# Nanobody changes against a Weizmannia acidilactici toxin domain protein

The starting design is a 119-residue nanobody (VHH), modelled against a polymorphic toxin type 50 domain-containing protein from Weizmannia acidilactici. All structures and shifts in binding described here come from computation, not experiment. Numbering runs sequentially along each chain shown and follows no antibody scheme.

Target sequence: MRNKIKNGVITTNINPEKQARHIYGNPSYEAYKNKLEKKGIHGLSYIIISQEEAQKLVKKYAGTGRIWLNGLKFANKETILNNEQKIGYYVDIEGNHILTSVFDIRYSKTGVHIFPTKGDG

Starting binder: QVKLQESGGGLVQPGESLTLSCAVSVRIESLLALGWYRQAPGKQREMVASILSGGYTNYLDSVKGRFTVSRDNTKNTVKLQMNSLKPEDTAIYYCNAARIVGGRLYKYWGQGTQVTVSS

Folding the sequences together gives this model.
């Protein structure tokens, strides 16, 4: 799995449409937040850094973090725990906005996106 | 409490430019986001442009390439440079700020400034 990320078999290019759902104040963020709230899911985490900075972080850390599995299959998620740069806010289920440097990389065929996370699941 | 005061609105012809400015009563480095919304008669208020504390900028698609949001930490202001103005840009423009205090999000609004682009 790590080698597929490093060799470019799995793309590490940010997908701008998916990333926009995790940028505070973006219309895509607001629409996605409202959709989640209708399902009873409260809290949508967001980045505050530029897309160029986000791409640099993905390039730096992809393949180096905690890889998540569903059984024996890659769960398309990697958690980066050792980044020091504050990147945005994790929003917990109680609605608290917590500034953090910890993020997930979510992988897909059309590109990746990142979002702040607590780092434990 | 965050106080916001807009200036720079007015009446212009299509294709002309305006610069809106917003004075902010707190250090803008402490804010999550600063930006501009607008509301035209009979329409809902919409985000026009914003700048996040980490430097990310958001733009309404219809103004992208024509409008530029910027901030000046020394003067404690946020500005909106509006170029190639169209009649569709006619609206009241509001300065907006967001702040995180104790984990909670707070939003603040200015009184608004009228921008009118003659048809």

The binder surrounds the target's loop residue Tyr24 with Leu32 and Ala33 of CDR1, Leu52 of CDR2, and Ala98 and Leu105 of CDR3. Leu32 also touches target Tyr46 and Tyr89. In CDR2, Tyr56 lies against target Ile23, Ser50 and Gln51, and Asn58 hydrogen-bonds to target Asn26 and the Tyr24 backbone. Framework Met47 rests on target Pro27. In CDR3, Ile100 meets target Tyr89 and His97, Gly103 pairs backbones with that histidine, and Arg104 bonds to the backbone of target Glu94.

## Mutant 1

For the Leu52→Ser, Tyr56→Arg mutant, predicted binding strength shrinks relative to the starting design. Ser52 has no lasting contact where leucine touched target Tyr24. Arg56 bonds to that tyrosine's backbone but gives up target Ile23 and Gln51. The new polar contact probably does not repay the lost packing, and both changes are dropped.

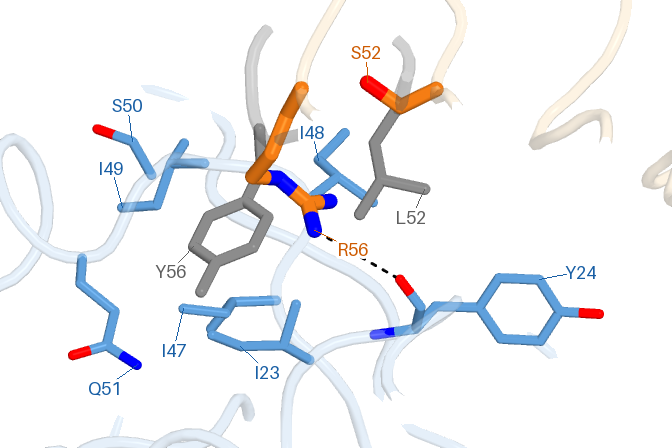
Tyr56→Arg and Leu52→Ser near target Ile23, Tyr24 and Ser50, with old side chains gray, new ones orange and target residues blue. These views use one predicted model apiece and draw its polar contacts as dashes; the text follows the consensus of the predictions, so the two can differ.

## Mutant 2

Asn58→Tyr with Gly103→Tyr renders the binder more potent in the prediction. Position 58 trades its hydrogen bonds for contact with target Pro27, and aromatic rings often stack well on proline. Tyr103 keeps the backbone pairing with target His97 while adding a side chain against Asn96 and Ile98. Either could account for the gain, and both are carried forward.

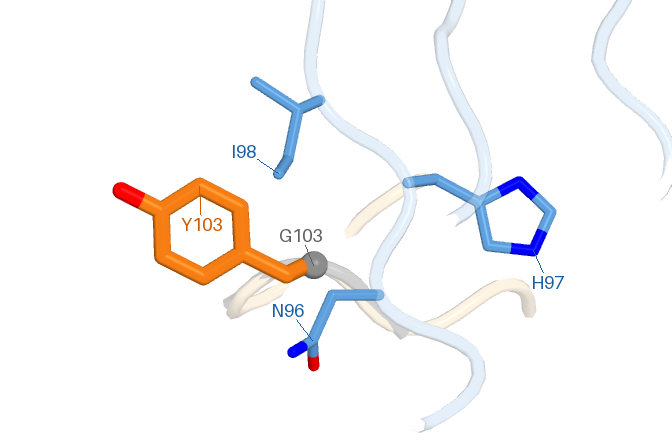
Gly103→Tyr beside target Asn96, His97 and Ile98.

## Mutant 3

With Ser53→Leu and Tyr56→Glu, binding holds steady, per the model. Ser53 only grazed target Ile48, and leucine finds no stable partner. Glu56 retains target Ser50 but loses Ile23 and the bonds to Asn26 and Ile48. The binder's own Ser50 gains a bond to the target's Gly25 backbone, which may compensate. Neither change is kept.

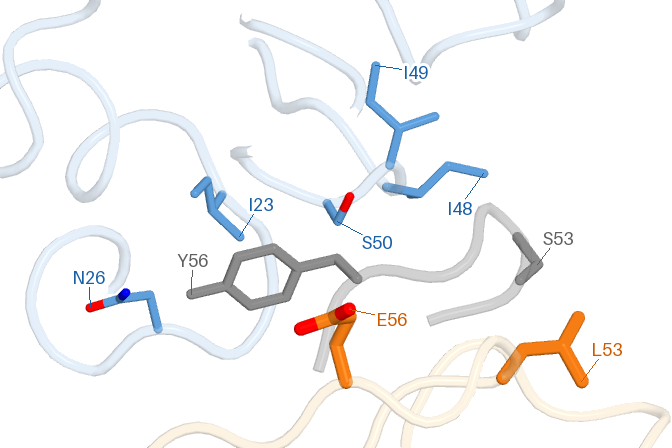
Tyr56→Glu and Ser53→Leu near target Ile23, Asn26, Ile48 and Ser50.

## Mutant 4

Leu52→Met with Gly54→Leu seems to help predicted binding. The flexible methionine keeps target Tyr24 and Ile48 and also reaches Gly25. Leu54 puts a hydrophobic side chain on target Ile48, where glycine offered a backbone bond. Binder Gly55 and Tyr56 also lose their backbone bonds to Ile48, so added nonpolar contact may outweigh that cost. This becomes the best design so far.

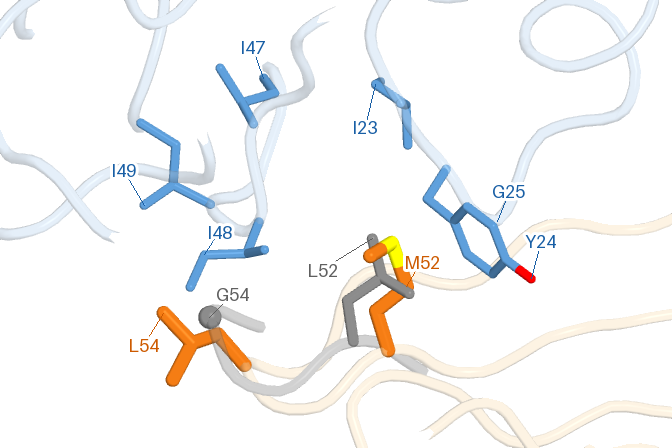
Leu52→Met and Gly54→Leu near target Tyr24, Gly25 and Ile48.

## Mutant 5

Grafting Leu32→Phe and Tyr103→His onto the best design so far greatly loosens its modelled grip. Phe32 keeps the three target tyrosines and adds Ile48, but neighbouring Ala33 comes off target Tyr24. His103 adds a bond to the target's His97 backbone and loses Ile98. The larger ring at 32 may crowd the site, though the contacts hardly explain so large a fall.

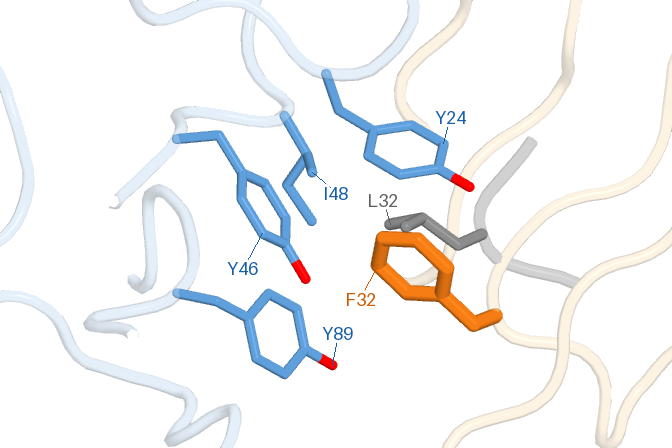
Leu32→Phe among target Tyr24, Tyr46, Ile48 and Tyr89.

## Mutant 6

Predicted binding by the Tyr58→Leu, Tyr103→Phe mutant trails that of the best design so far. Leu58 contacts target Ile23 and Gly25 instead of Pro27, while binder Met47 and Ser50 leave Gly25. Phe103 keeps target Asn96 and His97 but not Ile98. Losing the ring against proline is a plausible cause, though the two changes cannot be separated.

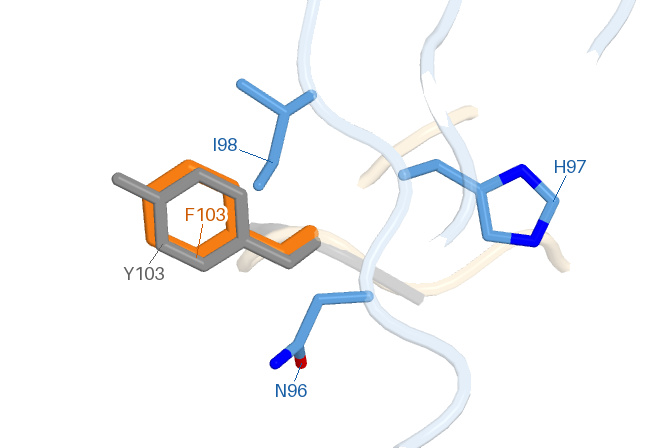
Tyr103→Phe beside target Asn96, His97 and Ile98.

## Mutant 7

For the Ser50→Gly, Leu105→Asn mutant, computed binding strength shrinks sharply. Without a side chain, binder position 50 loses its bond and packing with target Gly25. Asn105 still touches target His97, but hydrogen-bonds to Tyr24 where leucine lay against it. Both changes probably thin out the close fit around this target loop.

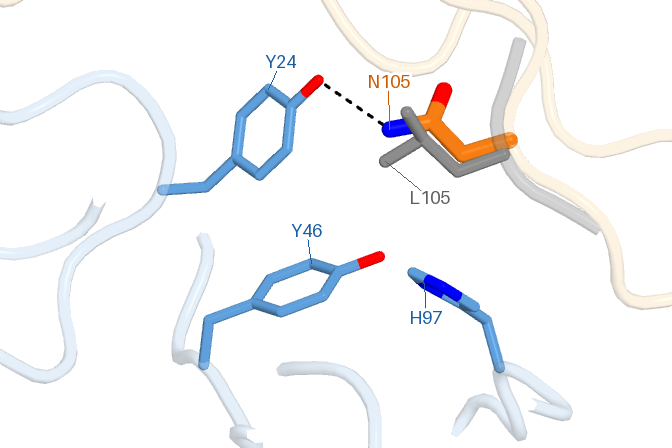
Leu105→Asn near target Tyr24, Tyr46 and His97.

## Mutant 8

Leu32→Phe with Ala98→Val renders the binder far less potent in the prediction. No reliable bound arrangement emerges, so the new contacts are unknown. Both original residues touch target Tyr24, and enlarging them together may leave too little room for it. Phe32 has now appeared in two large losses, each time with a different partner.

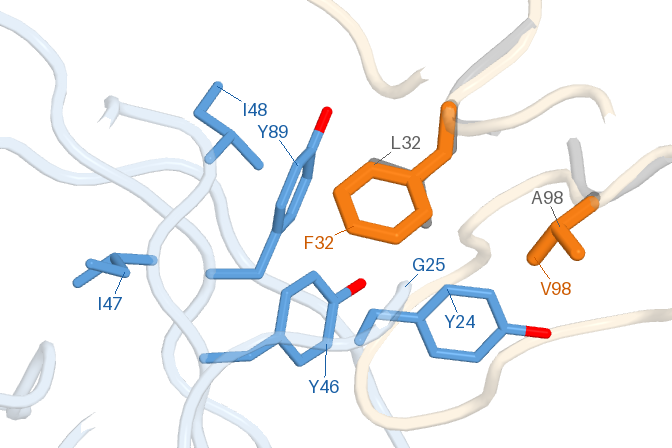
Leu32→Phe and Ala98→Val, overlaid on the earlier design's pose, near target Tyr24, Tyr46 and Tyr89.

## Mutant 9

With Tyr56→Met and Ile100→Arg, binding drops, per the model. Met56 lies on target Ile49 and Ser50, giving up Ile23 and the bond to Asn26. Arg100 hydrogen-bonds to target Tyr89 but leaves His97, and binder Leu32 loses Tyr46 and Tyr89. A charged side chain may suit this aromatic patch less well than compact isoleucine.

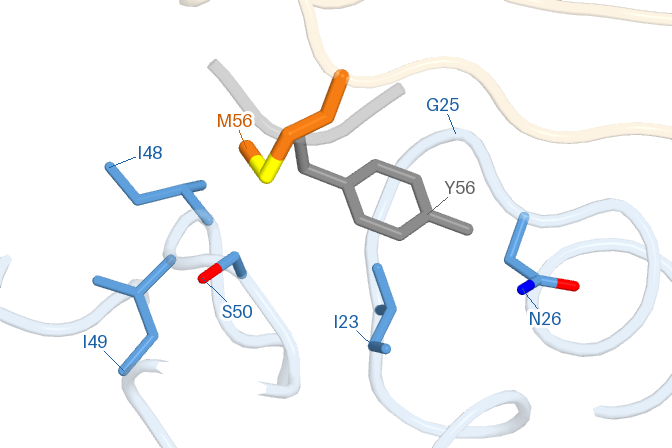
Tyr56→Met near target Ile23, Asn26, Ile49 and Ser50.

## Mutant 10

Tyr56→Lys with Tyr58→Arg seems to hurt predicted binding badly, and the model cannot place the binder with confidence. The tyrosines had covered target Ile23, Asn26 and Pro27. Two flexible, positively charged chains may be poor substitutes for those rings, but there are no dependable contacts to confirm it.

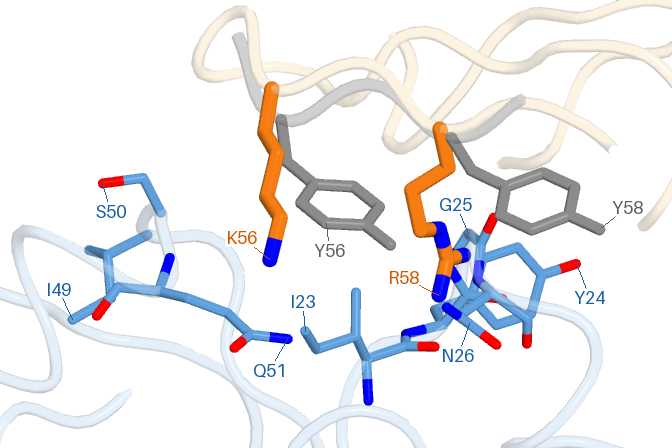
Tyr56→Lys and Tyr58→Arg, overlaid on the earlier design's pose, near target Ile23, Asn26 and Ser50.

## Mutant 11

Grafting Tyr58→Asn and Tyr103→Arg onto the best design so far loosens its predicted grip. The restored asparagine bonds to target Asn26 but misses Pro27. Arg103 keeps target Asn96 and the His97 backbone pairing, without Ile98. Binder Met52 also leaves target Gly25 and Ile48. Again, removing the ring at 58 accompanies a loss.

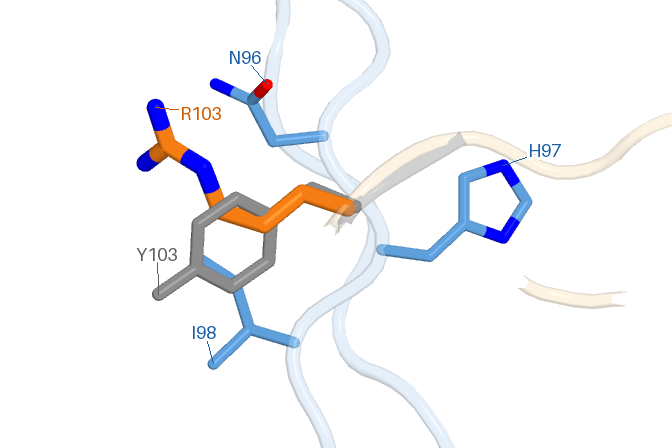
Tyr103→Arg beside target Asn96, His97 and Ile98.

## Mutant 12

Modelled binding by the Leu32→Pro, Tyr103→Arg mutant falls short of the best design so far. Pro32 retains only target Tyr89, losing Tyr24 and Tyr46, while Arg103 makes the same contacts as the tyrosine it replaces. This points tentatively to proline, which is shorter than leucine and constrains the backbone.

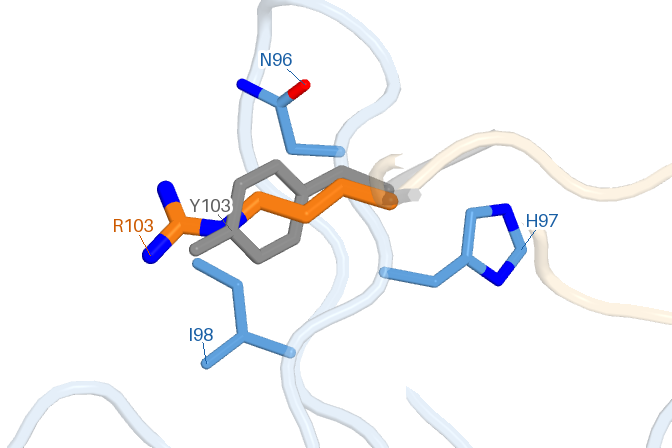
Tyr103→Arg with target Asn96, His97 and Ile98.

## Mutant 13

For the Met52→Asn, Leu54→Gly mutant, predicted binding strength persists. Asn52 stays against target Ile48 and replaces packing on Tyr24 and Gly25 with bonds to the Tyr24 and Ile48 backbones. Gly54 only brushes Ile48. Well-placed hydrogen bonds can apparently stand in for nonpolar contact here. The best design so far retains Met52 and Leu54.

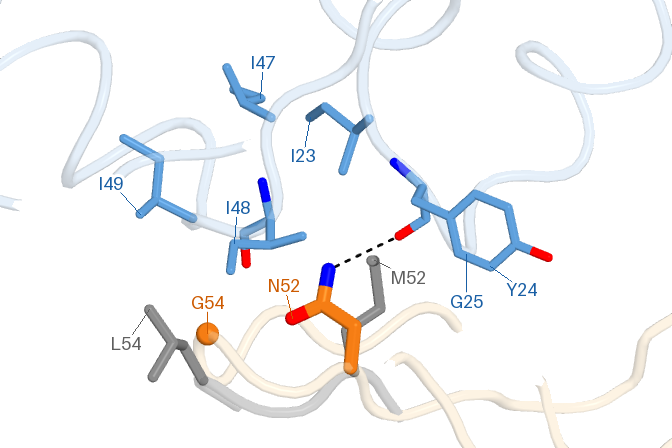
Met52→Asn and Leu54→Gly near target Tyr24, Gly25 and Ile48.

## Mutant 14

Ala33→Gly with Tyr103→Arg renders the binder more potent, according to the model. Gly33 gives up alanine's contact with target Tyr24, and Arg103 keeps Asn96 and His97 but loses Ile98. The gains lie elsewhere: binder Leu32 reaches target Ile48, and Leu54 reaches Lys86 and Ile87. Since Arg103 also appears in two losses, glycine may be letting the binder settle closer, but no mutant tests it alone. Both changes are carried forward.

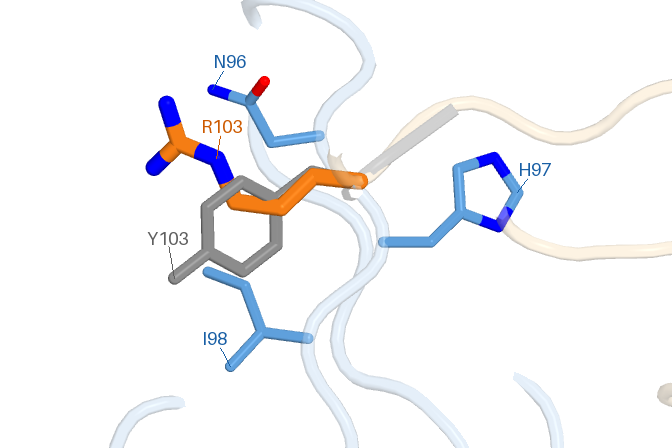
Tyr103→Arg next to target Asn96, His97 and Ile98.

## Mutant 15

With Ser50→Phe and Met52→Trp, binding drops steeply, per the model. Binder Phe50 loses serine's hold on target Gly25 and finds no replacement. Trp52 keeps target Tyr24 and Ile48 but also leaves Gly25, and binder Leu32 comes off Tyr24 and Tyr46. Two bulky rings probably prevent a close approach to the loop.

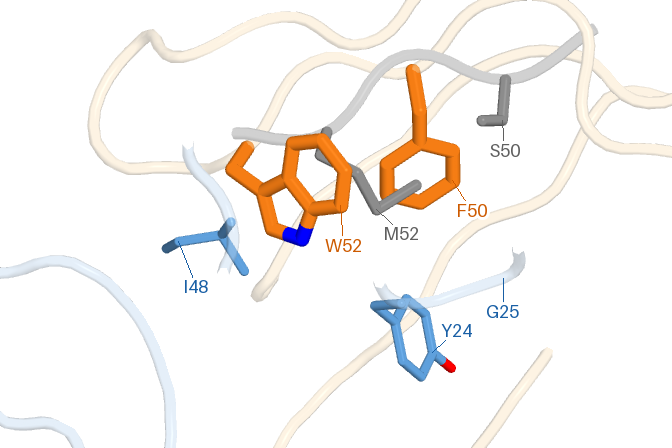
Met52→Trp and Ser50→Phe near target Tyr24, Gly25 and Ile48.

## Mutant 16

Tyr56→Leu with Arg104→Lys seems to hurt predicted binding. In the best design so far, Tyr56 spans target Ile23, Gly25, Asn26 and Ile48 through Ser50, with bonds to Asn26 and the Ile48 backbone. Leucine keeps only Ile49 and Ser50. Lys104 still bonds to the target's Glu94 backbone and swaps Gly95 for Asn96. The reduced coverage at 56 looks the likelier cause.

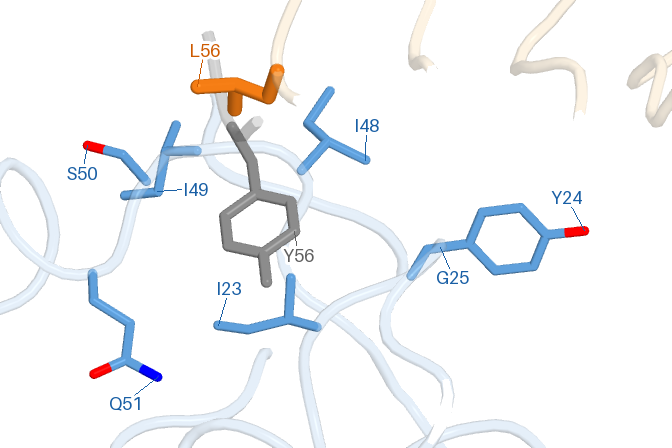
Tyr56→Leu near target Ile23, Gly25, Ile48, Ile49 and Ser50.

## Mutant 17

Grafting Leu105→Tyr and Lys107→Ile onto the best design so far loosens its computed grip. Tyr105 keeps target Tyr24 and His97 and adds a hydrogen bond to Tyr24. Uncharged Ile107 cannot preserve lysine's salt bridge with target Glu30, and binder Leu32 loses Ile48 and Tyr89. The missing charge pair, the larger ring, or both may be responsible.

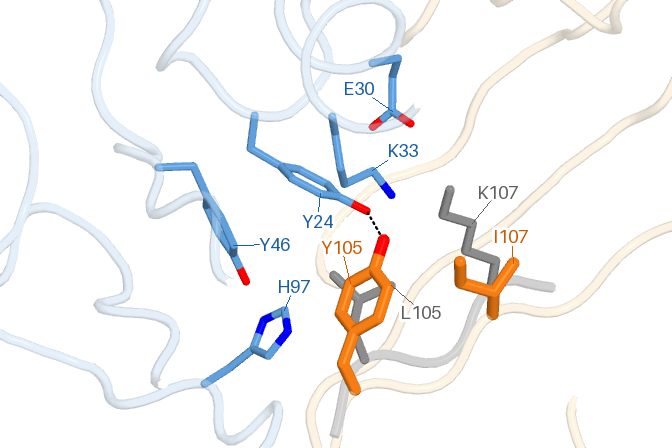
Leu105→Tyr and Lys107→Ile near target Tyr24, Glu30 and His97.

## Mutant 18

Predicted binding by the Tyr56→Arg, Leu105→Ile mutant lags far behind that of the best design so far. Arg56 bonds to the target's Tyr24 backbone and still touches Ile48 through Ser50, but loses Ile23, Gly25 and Asn26. Ile105 keeps leucine's partners, while binder Met47 leaves target Gly25 and Pro27. The contacts implicate position 56, although isoleucine's different branching could also contribute.

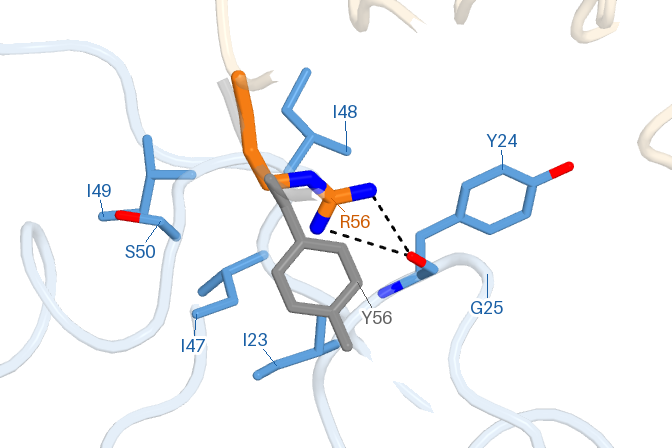
Tyr56→Arg near target Ile23, Tyr24, Gly25, Ile48 and Ser50.

## The final design

Mutant 14 is the best overall, with a confidently modelled interface and far better predicted binding than the start. It carries Ala33→Gly, Leu52→Met, Gly54→Leu, Asn58→Tyr and Gly103→Arg.

Final binder: QVKLQESGGGLVQPGESLTLSCAVSVRIESLLGLGWYRQAPGKQREMVASIMSLGYTYYLDSVKGRFTVSRDNTKNTVKLQMNSLKPEDTAIYYCNAARIVGRRLYKYWGQGTQVTVSS

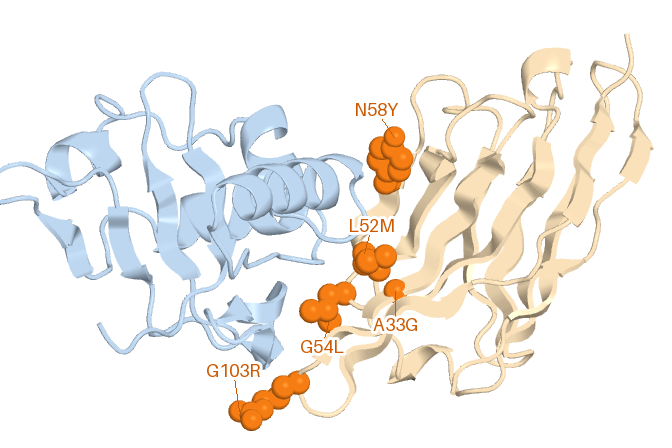
The whole final complex, with the target pale blue, the binder pale orange and side chains that differ from the start as orange spheres.

## What this target wants from a binder

Every mutant combines two changes, so preferences at single positions are inferences. The predictions favor a snug, mostly aliphatic pocket around target Tyr24, formed by binder Leu32, Met52, Ala98 and Leu105, with glycine alongside at 33. Binder position 50 does best as serine, small and able to bond to the target's Gly25 backbone. Asparagine is tolerated at 52 when paired with Gly54.

In CDR2, they favor Leu54 against target Ile48, Tyr56 bridging the Ile23 and Ile48 loops, and Tyr58 on Pro27. Only glutamate, paired with Leu53, replaces Tyr56 without a predicted loss.

In CDR3, they favor Ile100 against target Tyr89 and His97, Arg104 bonding to the Glu94 and Gly95 backbone, and Lys107 opposite Glu30. Position 103 pairs backbones with target His97, and both tyrosine and arginine occur there in improved designs.

The predictions argue against crowding the Tyr24 loop with aromatic rings at binder positions 32, 50, 52 or 105, against proline at 32 or glycine at 50, against positive charge at 56, and against giving up the ring at 58.